User: The target is a rubredoxin-like domain-containing protein from Desulfarculaceae: MSQVPQAHLQEAFLQASLSQARLEMFAQQARSRQRPREAELYDALAASLKVHVRRFLMLMRGKLGDIAANLGETRDEMLPGLLQGYAELVAQADQAGRRVDGTALDQSAQVAQRQGELAQALTEGGQEAGPYLVCSICGWLATGSAPERCPVCGAVHEKFQPIA

The starting design is a 72-residue minibinder: MTPEEIEEVKMRLNLGMGAVVRNTPVSKPNPKLYELVDALHEAETEEEVREVIRKFKEFAKEHGIDFEKIMQ

Structure prediction before any mutation:
């Protein structure tokens, strides 16, 4: 019976993670709509849930390892799983005639492939490490400096944001 | 349109333009496409977004792209 709490921890982790992501968007919207009190609440709720997300992950066996294990899991399981999952969803969107959905999922697949390249480069000891810059439009990742145009969505280099 | 509706339309237009970017070789740049991408990202009002839509439809027609299909 020692494994039963792990299923419940996985469920709690997923629910808290999804709620945190939604609250971050709510805060962004409230700020853009000049609703600072609502934005402050949403930020506080998201920060509170982040504490729970961290604690649930730390309690789940095999889900947070040492540095090398986490890089290995990222490179070998997490990012390939995202890439494959997005590719399957693109096929489903195409079959349903939902082209815009399919384009969004295909961009996520292109980004996941790039994410995998960076994880592999770090594993190999390459000098691809930071600063990382993220395309604020589609999420594609650059290292060192932004390209003139994002190769996924065509956004100009000013749309790239450094990751502190 | 509400600000939320503008944001959604812009996101859908960005994805439509991204479908064209996906099929455009980097070695064969299209300055009109990049001008549209930039104009979309800078658009803030319903009027500005509608002008981007008009120009993107015109671009699609010029290049044999079925606008309605890529925006499904």
């Amino acid at each position: 019976m020692s494994q039963v709490p792990q299923a419940h921890l996985q469920e709690a982790f997923l629910q808290a993670s999804l709620s945190q992501a939604r609250l971050e968007m709510f805060a962004q919207q409230a700020r853009s709509r000049q609703r600072p009190r609502e934005a402050e609440l949403y930020d506080a709720l998201a920060a509170s849930l982040k504490v729970h997300v961290r604690r649930f992950l730390m309690l789940m066996r095999g889900k947070l390892g040492d540095i090398a294990a986490n890089l290995g899991e990222t490179r070998d399981e997490m990012l390939p799983g995202l890439l494959q999952g997005y590719a399957e969803l693109v096929a489903q969107a195409d079959q349903a005639g939902r082209r815009v959905d399919g384009t969004a999922l295909d961009q996520s697949a292109q980004v996941a492939q790039r994410q995998g390249e960076l994880a592999q480069a770090l594993t190999e000891g390459g000098q691809e490490a930071g600063p990382y810059l993220v395309c604020s439009i589609c999420g594609w990742l650059a290292t060192g400096s932004a390209p003139e145009r994002c190769p996924v969505c065509g956004a100009v280099h000013e749309k790239f944001q450094p990751i502190a | 349109m509400t600000p939320e509706e503008i944001e959604e339309v812009k996101m859908r237009l960005n994805l439509g333009m991204g479908a064209v970017v996906r099929n455009t070789p980097v070695s064969k740049p299209n300055p009109k496409l990049y001008e549209l991408v930039d104009a979309l990202h800078e658009a803030e009002t319903e009027e500005e977004v509608r002008e981007v839509i008009r120009k993107f439809k015109e671009f699609a027609k010029e290049h044999g792209i079925d606008f309605e299909k890529i925006m499904q």

Where does it sit?

Model: All structures and outcomes here are model predictions, and none is an experimental measurement. The binder's first helix lies along the target's helical V100, T103, A104 and D106, with one end near R33. Its second helix meets the target's loop residues I137, R149, G154 and A155, plus K159. Its C-terminal end rests by the target's R99.

User: Rate V37A as a modification to the starting design's binding.

Model: Neutral, most likely. The binder's V37, in helix 2, only grazes the target's C153, G154 and A155, and alanine makes no lasting contact. Elsewhere, gains and losses appear to cancel. The starting design remains the incumbent, the best so far, on which each trial builds.

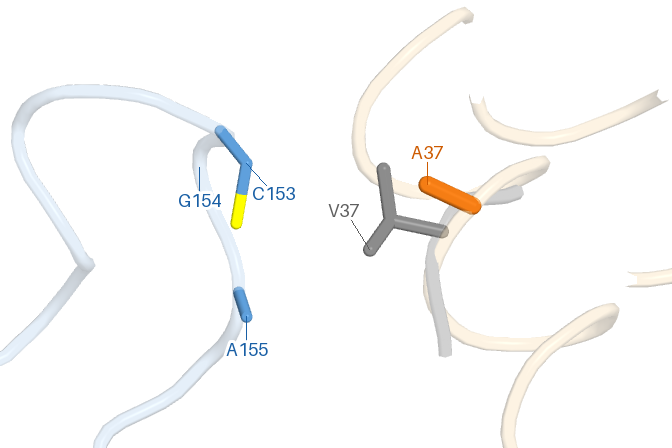
V37A beside the target's C153, G154 and A155, with the old side chain gray, the new one orange and target residues blue. The close-ups each come from a single predicted structure, whose polar contacts are dashed; the text goes by what most predictions agree on, which may be fewer bonds.

User: Do H41L and K69W strengthen how the binder holds onto the target?

Model: Yes, binding is predicted to strengthen, and this becomes the incumbent. In helix 2, leucine keeps histidine's contacts with the target's I137, A155 and K159, plausibly suiting that largely nonpolar patch. In helix 4, tryptophan removes a positive charge near the target's R99, lies against it and forms a backbone hydrogen bond. The binder's Q72 also gains a hydrogen bond to R99. Neither substitution can take sole credit.

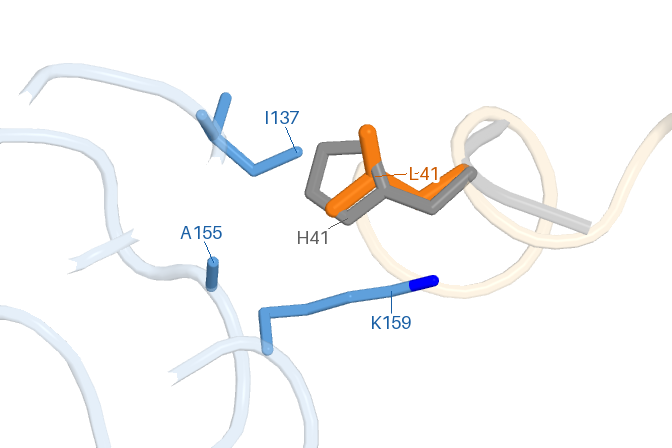
H41L with the target's I137, A155 and K159.

User: Predict the outcome of E4R, L15F and L41F on complex formation.

Model: It is predicted to be strongly disfavoured. In helix 1, E4R gives up a hydrogen bond to the target's Q29 and a salt bridge to R33, placing like charges together. Both phenylalanines keep the leucines' contacts, and F15 adds the target's Q107. However, the binder's E42 loses its salt bridge to K159, and W69 its backbone bond to R99. Charge reversal and crowding could both contribute.

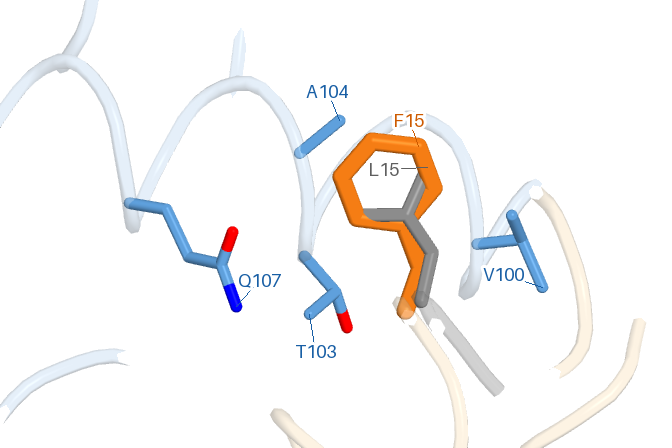
L15F with the target's V100, T103, A104 and Q107.

User: How would you rate L41Y?

Model: Harmful, most likely. Tyrosine keeps the target's K159 but loses I137 and A155, and the binder's E42 loses its salt bridge. The larger, hydroxyl-tipped ring seems a poor fit where leucine sits. The incumbent stays.

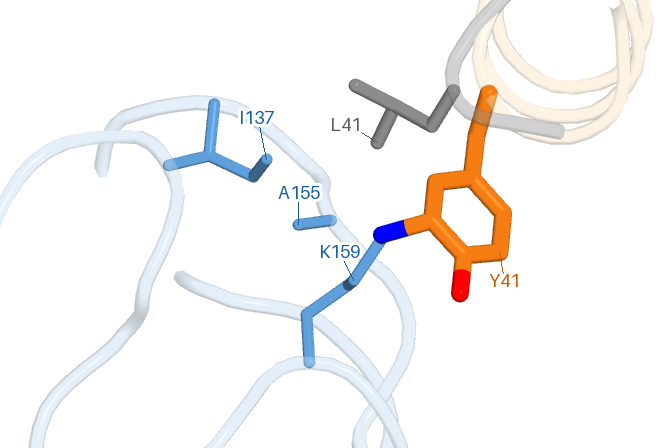
L41Y with the target's I137, A155 and K159.

User: Do E4Y and L15Y tighten the hold?

Model: No, predicted binding gets weaker. Y4 only brushes the target's R33, forfeiting glutamate's salt bridge and its bond to Q29. Y15 keeps leucine's contacts and reaches Q107, while the binder's W69 loses its backbone bond. Again, losing the acid coincides with an aromatic at 15, so their effects cannot be separated.

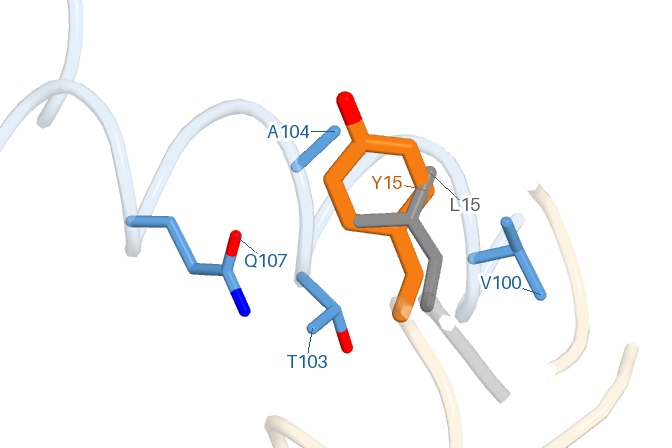
L15Y with the target's V100, T103, A104 and Q107.

User: What do L41W and M71V do to complex formation?

Model: It is predicted to be heavily disfavoured, with no reliable placement of the binder. The binder's M71, in helix 4, has only a glancing contact with the target's V100, whereas L41 meets three residues. Tryptophan may be too bulky there, though M71V could contribute.

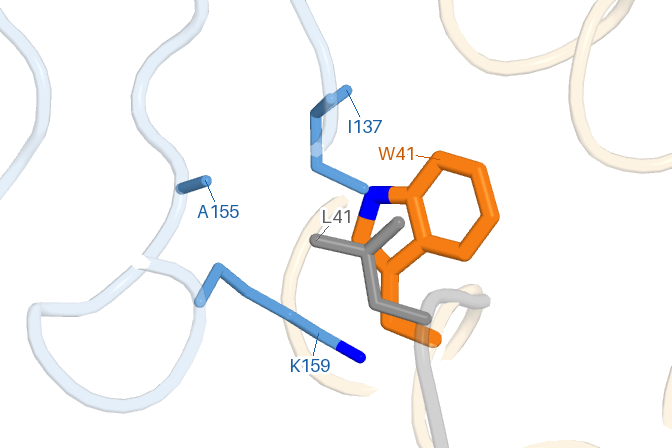
L41W with the target's I137, A155 and K159.

User: Rate D38N as a change to binding.

Model: Probably harmful. The binder's D38, in helix 2, forms a salt bridge with the target's R149. Asparagine is similar in size but neutral, and manages only a hydrogen bond, which suggests the charge matters. A new contact between the binder's T2 and the target's R33 does not compensate.

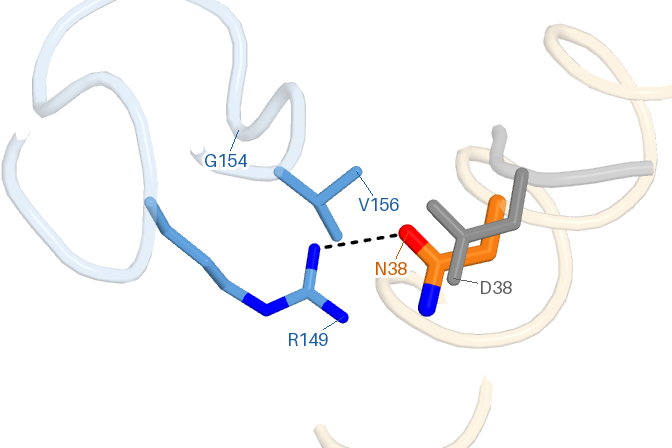
D38N with the target's R149, G154 and V156.

User: Do N23H and D38N together strengthen binding?

Model: No, it is expected to weaken. In helix 1, histidine rests against the target's R99 just as asparagine does, while the R149 salt bridge again becomes a hydrogen bond. D38N alone could account for the decline.

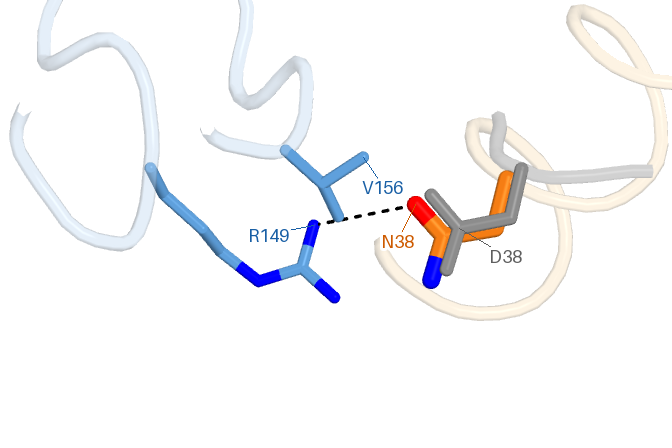
D38N with the target's R149 and V156.

User: Predict the effect of I70W on complex formation.

Model: The prediction is strongly unfavourable, and no dependable binding arrangement emerges. The binder's I70, in helix 4, only skims the target's R99 and V100, so its contacts don't explain this. Tryptophan might disturb the binder's own packing.

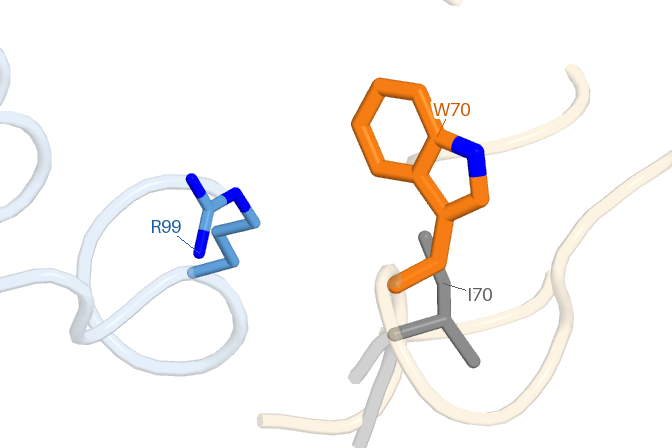
I70W beside the target's R99.

User: How do you rate N23F?

Model: Highly beneficial, most likely, and it becomes the incumbent. Phenylalanine keeps asparagine's contact with the target's R99 and extends to D94. A broad aromatic face can lie against an arginine and cover more surface, which plausibly explains the gain from this lone substitution.

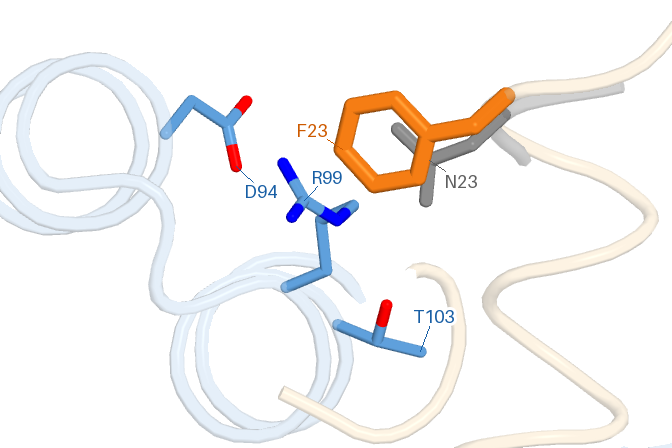
N23F with the target's D94, R99 and T103.

User: Do L41G and W69K improve the binder's grip?

Model: No, predicted binding is far weaker. Glycine makes a backbone hydrogen bond to the target's K159 but has no side chain to cover I137 and A155. Lysine returns a positive charge beside the target's R99 and scarcely meets it, and the binder's Q72 loses a hydrogen bond there. Both ends of the site give up contact.

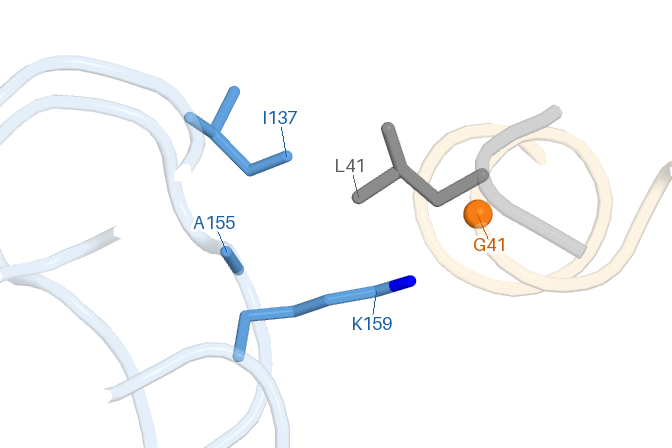
L41G with the target's I137, A155 and K159.

User: Predict how F23L and Y34W affect complex formation.

Model: It is predicted to be disfavoured. Leucine keeps the target's R99 but no longer reaches D94. In helix 2, W34 retains tyrosine's contact with the target's R149 and adds G154. Meanwhile, the binder's R22 rearranges and loses its D106 salt bridge, and Q72 loses its backbone bond to V100. Those losses may outweigh the added contact.

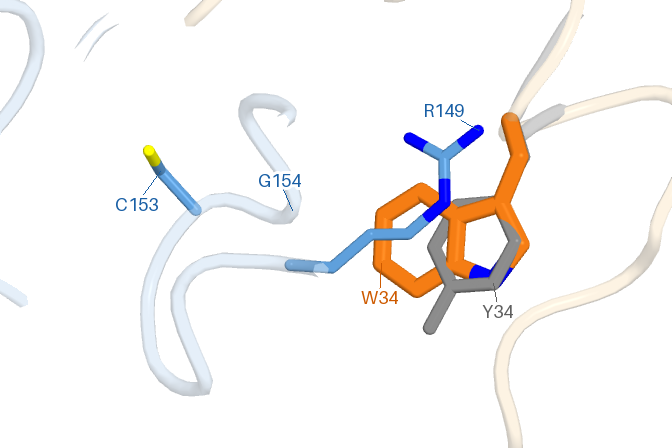
Y34W with the target's R149, C153 and G154.

User: Rate G18R with W69Y.

Model: Harmful, most likely. The binder's G18, in helix 1, hardly meets the target's T103, while arginine reaches C153 and bonds to the backbone of V152. Y69 keeps tryptophan's interactions with R99 and adds a hydrogen bond. These contacts don't explain the decline, so more contacts need not mean a better design.

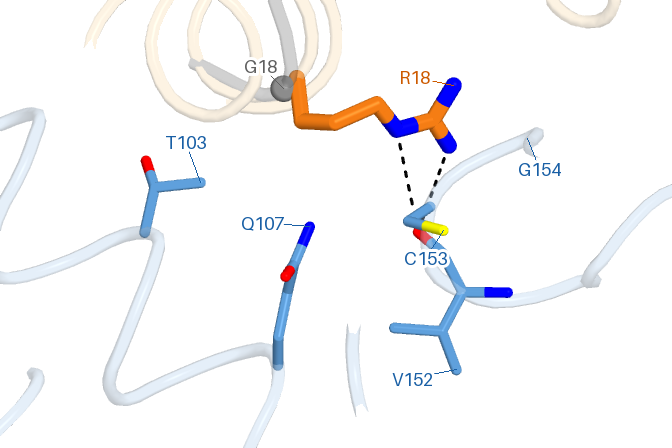
G18R with the target's T103, Q107, V152, C153 and G154.

User: Do D38G and Q72L strengthen the hold?

Model: No, it is predicted to weaken sharply. Glycine abandons the salt bridge to the target's R149 and may loosen helix 2. At the binder's tail, glutamine's hydrogen bonds with the target's R99 and V100 give way to faint leucine contacts along G97 to V100. Two polar attachments disappear together.

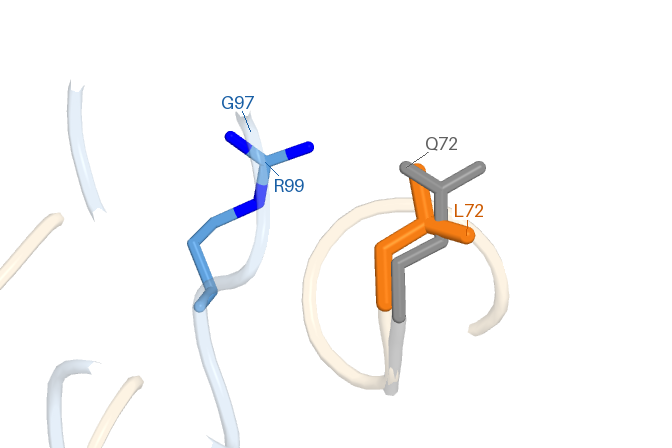
Q72L with the target's G97 and R99.

User: What is the outlook for complex formation with L15M, D38K and W69V?

Model: Strongly disfavoured, by prediction. M15 keeps leucine's contacts with the target's V100, T103 and A104. K38 cannot pair with the positive R149 and touches the target's V156 instead. V69 still meets R99 but lacks the backbone bond. The charge reversal is a likely contributor, though it is not isolated.

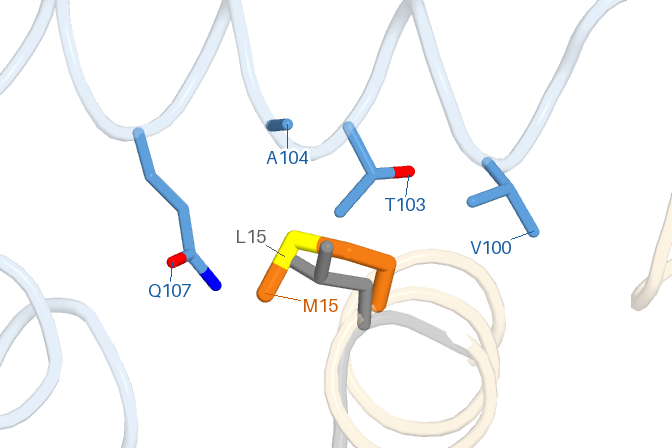
L15M with the target's V100, T103, A104 and Q107.

User: Rate R22T as a modification.

Model: Very harmful, most likely, as the model no longer places the binder with any certainty. From helix 1, R22 forms salt bridges with the target's D94 and D106, and hydrogen bonds to T103 and the backbone of G102. Short, neutral threonine presumably cannot span that network.

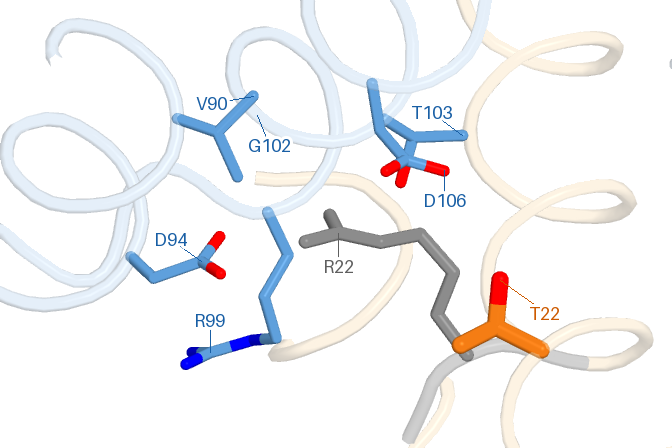
R22T, overlaid on the earlier design's pose, with the target's V90, D94, R99, G102, T103 and D106.

User: Do L15F, F23Q and I70H make binding stronger?

Model: No, it is computed to be much weaker. F15 keeps leucine's contacts and H70 gains a hydrogen bond to the target's T103, but Q23 loses both D94 and R99. The binder shifts, making a few new contacts while E4 loses its packing with the target's Q29 and R33, and R22 its bridge to D94. Removing the ring at 23 is a plausible cause among the three.

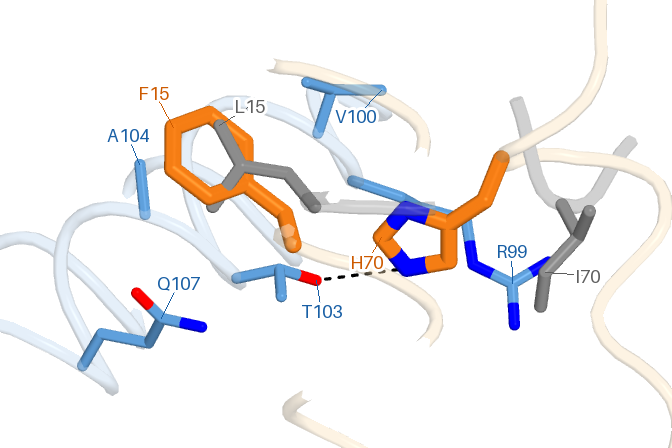
L15F and I70H with the target's R99, V100, T103, A104 and Q107.

User: Predict the outcome of R22K and F23Y on complex formation.

Model: It is predicted to be disfavoured. Tyrosine preserves the ring's contacts and adds a hydrogen bond to the target's D94. Lysine keeps the D106 salt bridge but loses arginine's links to D94, G102 and T103. Charge alone seems unable to replace arginine's branched set of hydrogen-bond donors, although tyrosine's own effect is unknown.

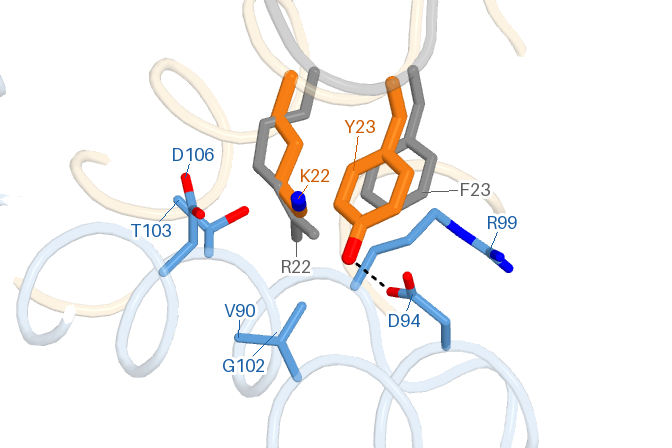
R22K and F23Y with the target's V90, D94, R99, G102, T103 and D106.

User: Rate N14M, P29K and Q72N together.

Model: Beneficial, most likely, giving a new incumbent. In helix 1, methionine turns a faint contact with the target's I137 into nonpolar packing against I137 and C153. The binder's loop position 29 stays off the target, but neighbouring K28 gains a hydrogen bond to the backbone of the target's P151. N72 keeps the backbone bonds to R99 and V100, trading a further bond to R99 for one to G97's backbone. Any of the three could be responsible.

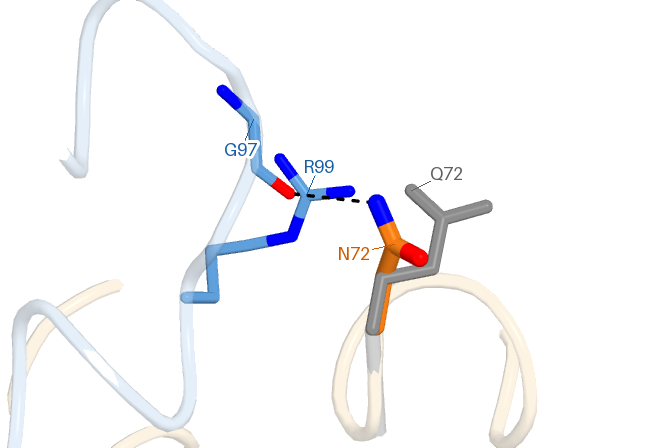
Q72N with the target's G97 and R99.

User: Which design is best overall?

Model: That incumbent, which carries N14M, N23F, P29K, H41L, K69W and Q72N. It is predicted to bind far better than the start, with a confidently modelled interface.

Its sequence is: MTPEEIEEVKMRLMLGMGAVVRFTPVSKKNPKLYELVDALLEAETEEEVREVIRKFKEFAKEHGIDFEWIMN

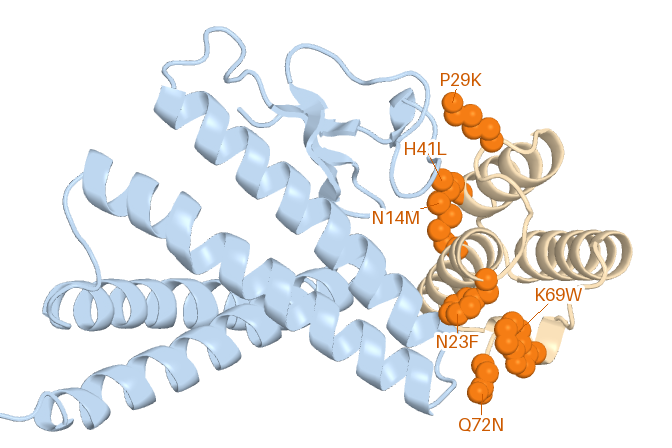
The final complex, with the target pale blue, the binder pale orange and side chains that differ from the start as orange spheres.

User: What does this target want from a binder?

Model: The predictions favour arginine at binder position 22, bridging the target's D94 and D106, and phenylalanine at 23, covering D94 and R99. They also favour an acid at 38 facing the target's R149, and leucine at 41 against I137, A155 and K159. Single substitutions support each of these.

On evidence from combined changes, they favour glutamate at 4 by the target's R33, leucine at 15 on V100, T103 and A104, methionine at 14 against I137 and C153, tryptophan at 69 on R99, and a small amide at 72 with its backbone paired to R99 and V100.

They argue against shortening R22, neutralizing D38, placing positive charges opposite the target's arginines, and putting large aromatics at 41 or tryptophan at 70.